The target was the core-binding domain of XerD from Rhizobium meliloti, a tyrosine recombinase of the kind that separates bacterial chromosome dimers. The site was a mostly helical surface, rich in arginine, with a small nonpolar patch.

Target sequence: DMSAAYVEAFLEMMSAERGAAANTLQSYERDLEDARSFLRSRGTGLTDASADDLRSYLSHLAGQGFKASSQARRLSALRQFYKFLY

The starting design, a 92-residue minibinder: DEILGVIEAYERQNEEVDNAPDTPEGRETLQSAIDEFGDAENPTYVPDNLHNFLDPETGELLPDADFEDAVEGFRAENEFIISELRELEAAQ

Here is the predicted structure of the unmutated complex.
Amino acid sequence: DMSAAYVEAFLEMMSAERGAAANTLQSYERDLEDARSFLRSRGTGLTDASADDLRSYLSHLAGQGFKASSQARRLSALRQFYKFLY
Amino acid sequence: DEILGVIEAYERQNEEVDNAPDTPEGRETLQSAIDEFGDAENPTYVPDNLHNFLDPETGELLPDADFEDAVEGFRAENEFIISELRELEAAQ
Repeated sequence: DMSAAYVEAFLEMMSAERGAAANTLQSYERDLEDARSFLRSRGTGLTDASADDLRSYLSHLAGQGFKASSQARRLSALRQFYKFLY
Repeated sequence: DEILGVIEAYERQNEEVDNAPDTPEGRETLQSAIDEFGDAENPTYVPDNLHNFLDPETGELLPDADFEDAVEGFRAENEFIISELRELEAAQ
């Protein structure tokens, strides 16, 4: 799965180049894996998700009762991941 | 849209914490806002901008954390997140 390899590369960059703490890296990994699982259930890869796919993800999180701060954090992780890839 | 709604919620949260005094109640206000980053999937989150002020295991403010510095760290984290969300919203 190419998405998992890209996530690993992103976490290595965050650790080595930005000095992110272990708990932060673990949180990024969990956040990205949750998004990947949701997108895969909708037939989309993490690396090729559209803006509409991300809006669907936010709606999914809201429907599960996640608070705005958690939604924002997860979206920010995705945005940072995409900036790493592109 | 949903992204703009999240941004507005964050701006309100920043205001509430920014107005919090350095008292037990104000520290609890900051702690509550930090705790909202956590959820059932990722229950303890320690933002990079708050790393030096929080217990990495629990996410709780350290007893000797400088409150004003912690509030500034929280504001910086939220402003970083808001900036990322605005870029995503603009990438339509």

The binder's first and third helices covered the patch around target A72 and L75, while its second helix and a long loop faced target S69, S70, R73 and R74. All structures and outcomes here came from computed predictions and comparisons between them, and none was measured. Each mutant was judged against the incumbent, the best design up to that point.

## Positions 37 and 80

The first mutant changed F to Y at position 37 and F to I at position 80, and was predicted to be harmless. In the second helix, Y37 kept the backbone hydrogen bond and packing with target R73 but lost S69. In the third, F80 had rested against target Q80, whereas I80 only grazed S76. The starting design remained the incumbent.

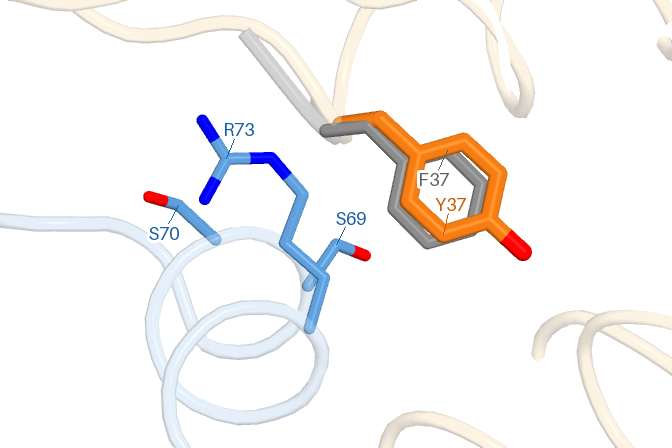
F to Y at position 37 near target S69, S70 and R73, with the old side chain gray, the new one orange and target residues blue. Dashes in these pictures mark polar contacts in a single prediction; the discussion ignores those that don't recur across predictions.

## Positions 37 and 39

Changing F to L at position 37 and D to T at position 39 brought a large predicted loss. The binder's loop residue D39 had formed salt bridges with target R73 and R74, which neutral threonine cannot do. That was a plausible cause, but the mutant could not be placed reliably, and the aromatic ring at 37 had gone too.

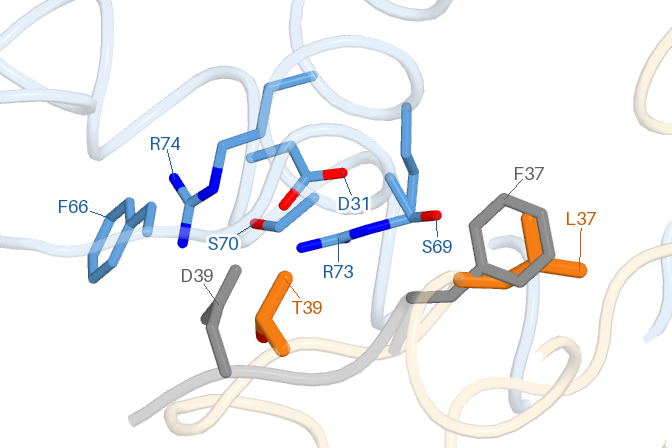
The edits at 37 and 39, overlaid on the earlier design's pose, with target S69, S70, R73 and R74.

## Positions 1 and 85

With D to K at position 1 and L to F at position 85, the design ranked lower. Its placement was uncertain, leaving only the old contacts as clues. Lysine reversed a charge that had paired with target R55, and phenylalanine may have been too bulky where L85 had fitted against target A72 and L75.

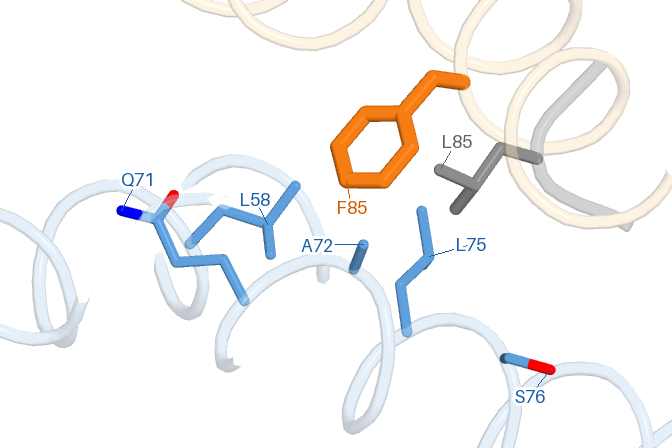
L to F at position 85, beside target A72, L75 and S76.

## Position 40

A single edit, A to P at position 40, left the ranking about the same. Neither residue made a lasting target contact from this loop position. Binder V6 lost touch with target A72, and D39 with target F66, at no evident cost. The edit was not kept.

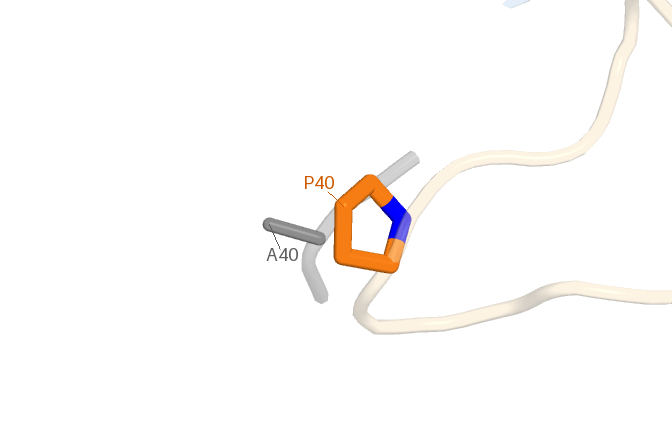
A to P at position 40, with no target residue near enough to draw.

## Positions 39 and 92

The modelled interaction got weaker with D to N at position 39 and Q to Y at position 92. Asparagine has roughly the shape of aspartate without the charge that suited target R73 and R74, while the terminal Q92 had only brushed target R55. Suspicion therefore fell on position 39, though there was no dependable structure to check.

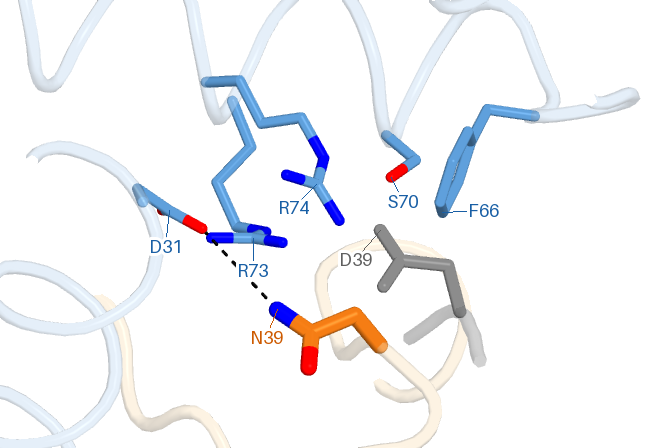
D to N at position 39, facing target S70, R73 and R74.

## Positions 1 and 37

Next came D to E at position 1 and F to E at position 37, predicted to weaken binding greatly. No trustworthy arrangement emerged. The first edit preserved the charge near target R55, so the likelier problem was putting a carboxylate where a ring had lain against target S69 and R73.

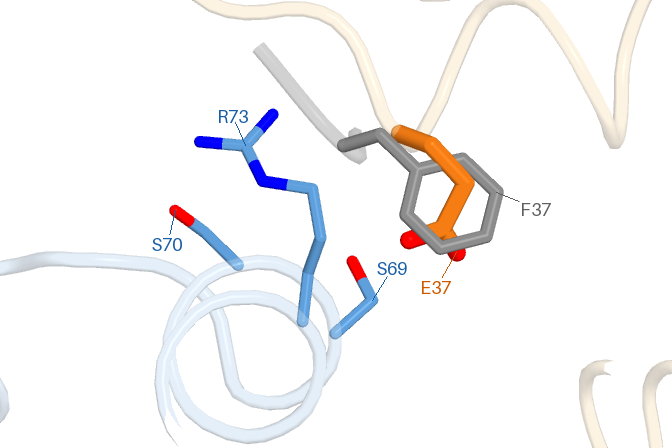
F to E at position 37, with target S69, S70 and R73.

## Positions 39 and 81

The mutant carrying D to Q at position 39 and I to S at position 81 ranked lower. Glutamine removed the loop's charge at 39, and serine stripped away the nonpolar bulk with which I81 had covered target A72 and S76. Either could have mattered, and the geometry of the complex was left in doubt.

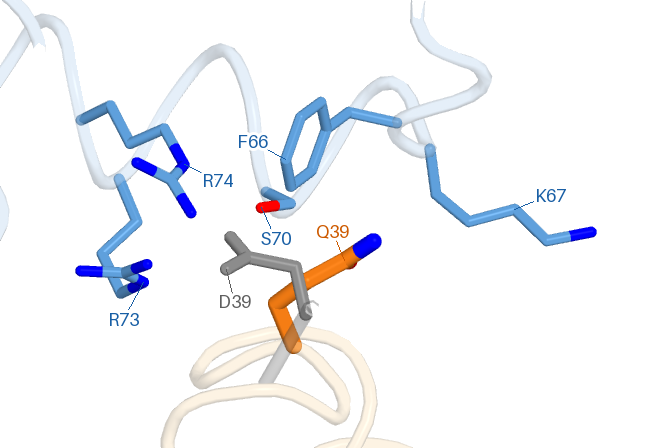
D to Q at position 39, among target F66, S70, R73 and R74.

## Positions 6 and 40

Combining V to L at position 6 with A to P at position 40 gave a large predicted gain. In the first helix, V6 had touched target A72, and the longer leucine also reached A68 and Q71. P40 now leaned on target F66. Since proline alone had changed little, leucine probably drove the gain, by itself or in concert with proline. This mutant became the incumbent.

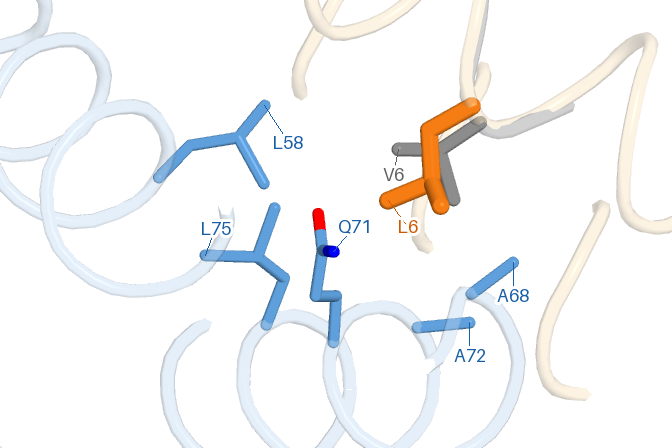
V to L at position 6, beside target A68, Q71 and A72.

## Position 37

On this new background, F to Y at position 37 made the modelled interaction much weaker. Y37 held on to target R73 but lost S69. Binder Q13 also lost its hydrogen bond to S69, and E36 its packing against target K67. The added hydroxyl may have unsettled its neighbors, although the first mutant had tolerated it. F37 stayed.

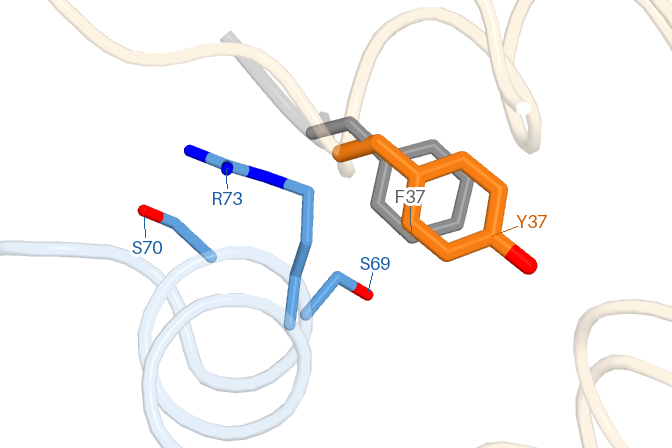
F to Y at position 37, next to target S69, S70 and R73.

## Position 10

The edit Y to L at position 10 was predicted to be helpful. Leucine met the same target residues from the first helix, S69 and A72, and a backbone-to-backbone hydrogen bond appeared between binder E36 and target S70. Perhaps the smaller side chain let the surfaces settle together. L10 joined L6 and P40 in the incumbent.

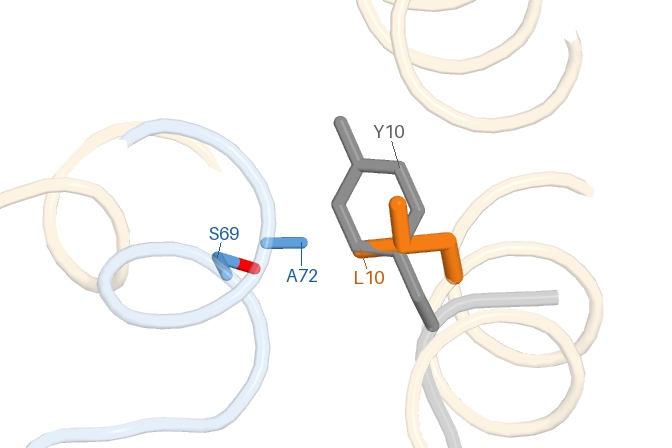
Y to L at position 10, against target S69 and A72.

## Position 48

Changing D to E at position 48 made no appreciable predicted difference. Both loop residues hydrogen-bonded to target T24, and glutamate also reached the backbone of A21. Some packing against target L75 and R79 was lost elsewhere, possibly offsetting the new bond. The incumbent kept D48.

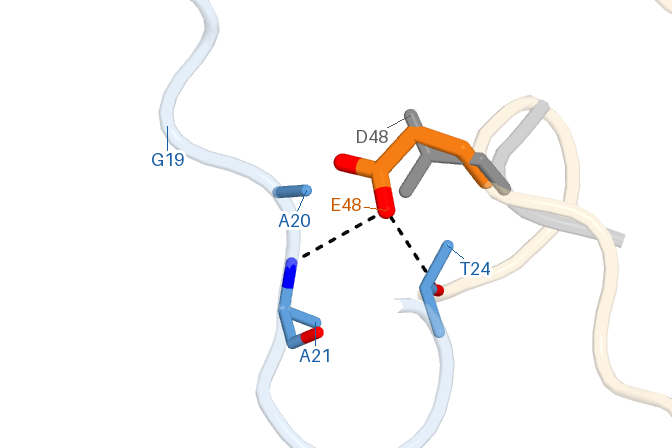
D to E at position 48, near target A21 and T24.

## Position 37 with L10 present

This time, F to Y at position 37 was predicted to be harmless. Tyrosine preserved the contacts of phenylalanine with both target S69 and R73. The background differed from the previous attempt only at position 10, which also touched S69, suggesting that leucine there left more room for the hydroxyl. The edit was not carried forward.

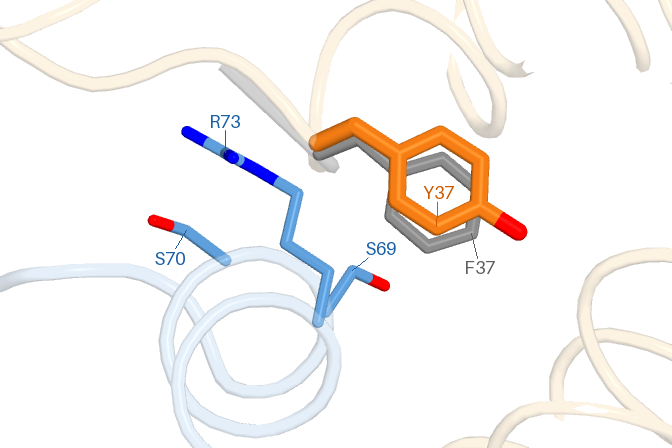
F to Y at position 37, shown with target S69, S70 and R73.

## Positions 51 and 84

Together, H to E at position 51 and E to D at position 84 were predicted to strengthen binding. In the third helix, the shorter D84 gave up salt bridges to target R79 and K83 for hydrogen bonds to S76 and Q80. In the loop, E51 kept only a faint version of histidine's contact with target A21. The new hydrogen bonds offered an explanation, but neither edit was tested alone. Both entered the incumbent.

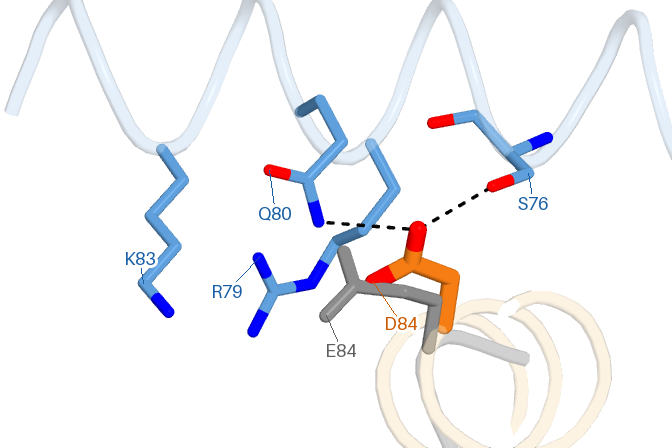
E to D at position 84, among target S76, R79, Q80 and K83.

## Positions 80 and 84

A predicted loss followed F to E at position 80 and D to E at position 84. E80 formed a salt bridge with target R18, and E84 regained those with R79 and K83. Gone, however, were the ring against target Q80 and the hydrogen bonds to S76 and Q80. Surface ion pairs compete with water, which may be why they did not compensate.

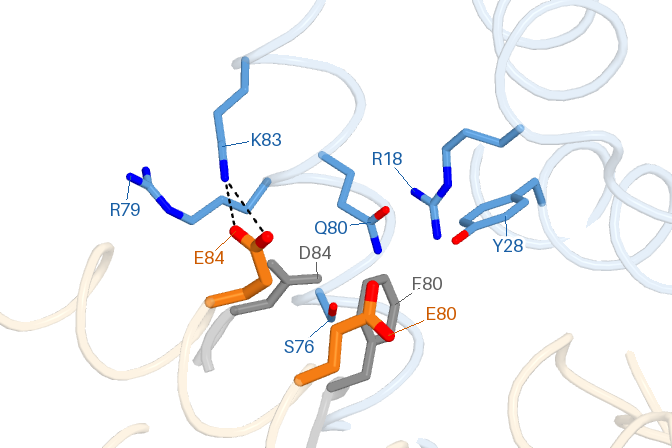
Glutamate edits at 80 and 84, with target R18, R79, Q80 and K83.

## Positions 6 and 41

The pair L to N at position 6 and E to K at position 41 ranked about level with the incumbent and was not kept. N6 retained target A68 but lost Q71. In the loop, E41 had paired with target R74 while sitting near the like-charged D34; lysine paired with D34 instead. A loss and a gain may have cancelled, or both edits may have been mild.

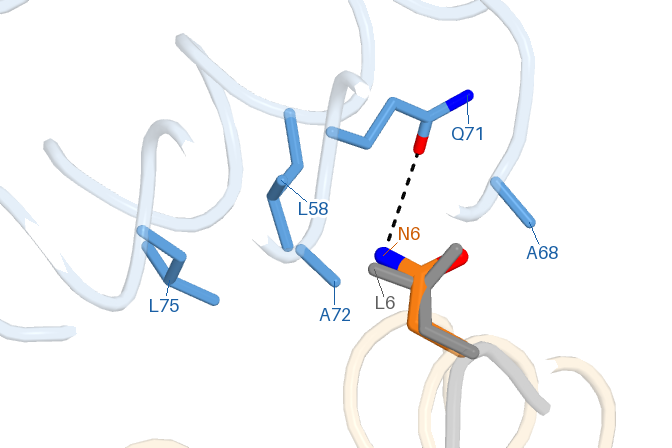
L to N at position 6, near target A68, Q71 and A72.

## Positions 6 and 51

Changing L to H at position 6 and E to V at position 51 was predicted to be harmful. Histidine still met target A68 and Q71, even adding a hydrogen bond to Q71, while V51 made no stable contact. Binder N42 lost its hydrogen bond to target D31, but the contacts gave no clear explanation.

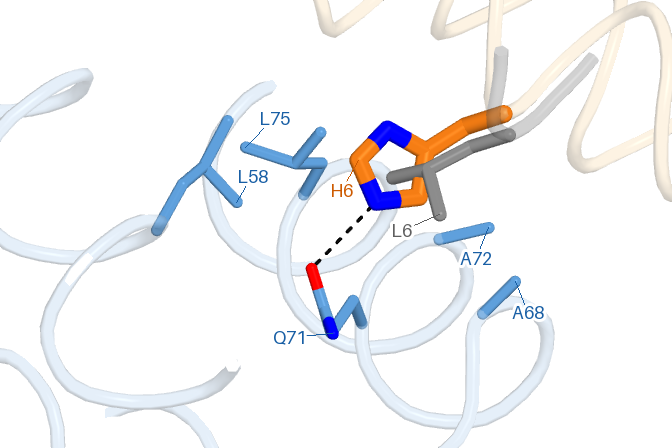
L to H at position 6, alongside target A68 and Q71.

## Positions 16 and 36

The modelled interaction hardly changed with E to I at position 16 and E to Q at position 36. Position 16 had no persistent partner on the target. Position 36 bonded to target S70 backbone to backbone, which glutamine did as well, so both charges appeared dispensable. The incumbent stood.

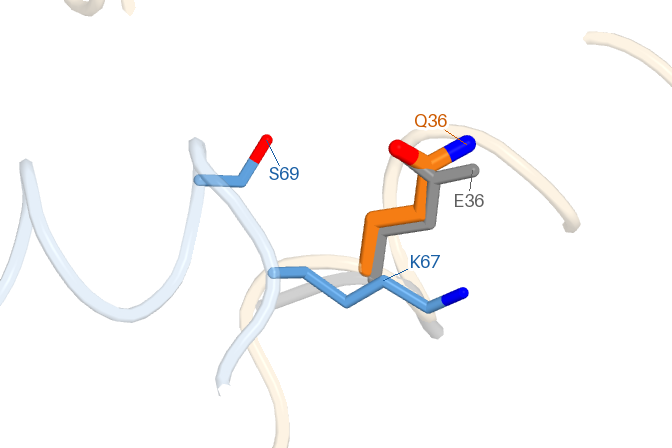
E to Q at position 36, near target K67 and S69.

## Position 84

On its own, D to S at position 84 was predicted to be harmless. Serine kept the hydrogen bonds to target S76 and Q80, suggesting that a short polar side chain mattered more here than a negative charge. With no gain on offer, D84 remained.

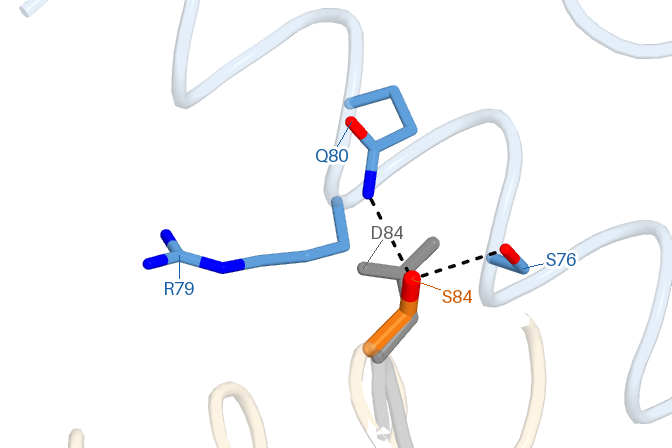
D to S at position 84, facing target S76, R79 and Q80.

## Positions 45 and 56

The design ranked lower with Y to L at position 45 and P to S at position 56. In the loop, Y45 had spanned target S27 and R73, whereas leucine reached only R73. Serine lost proline's glancing contact with target N23. Reduced coverage or a looser loop could have been responsible.

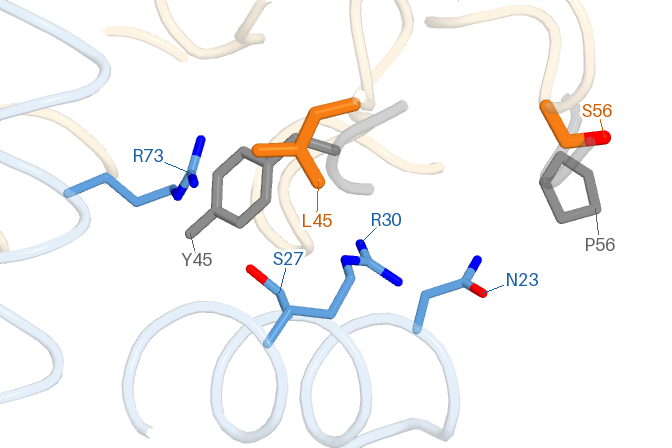
Y to L at position 45 and P to S at position 56, with target N23, S27, R30 and R73.

## The overall best and its lessons

The best design ranked far above the start and carried five edits, giving it L6, L10, P40, E51 and D84.

Its sequence: DEILGLIEALERQNEEVDNAPDTPEGRETLQSAIDEFGDPENPTYVPDNLENFLDPETGELLPDADFEDAVEGFRAENEFIISDLRELEAAQ

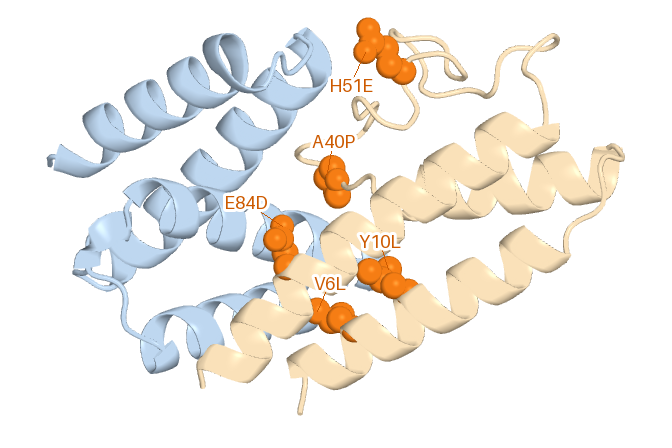
The whole final complex, with the target pale blue, the binder pale orange and side chains that differ from the start as orange spheres.

The predictions favored medium-sized nonpolar side chains over target A68, A72 and L75: leucine at binder positions 6 and 10, alongside I81 and L85. Opposite target R73 and R74, they favored aspartate at 39, supported by aromatic rings at 37 and 45, with P40 against target F66. Near target S76 and Q80, they favored a short hydrogen-bonding residue at 84, either aspartate or serine, with F80 close by.

The changes to avoid, mostly inferred from paired edits, were neutralizing binder position 39, removing the ring at 37 or 45, making 81 small and polar, and enlarging 85. Tyrosine at 37 depended on its surroundings, so phenylalanine was the safer choice. Even on this arginine-rich site, the predictions favored well-placed packing and hydrogen bonds over simply adding salt bridges.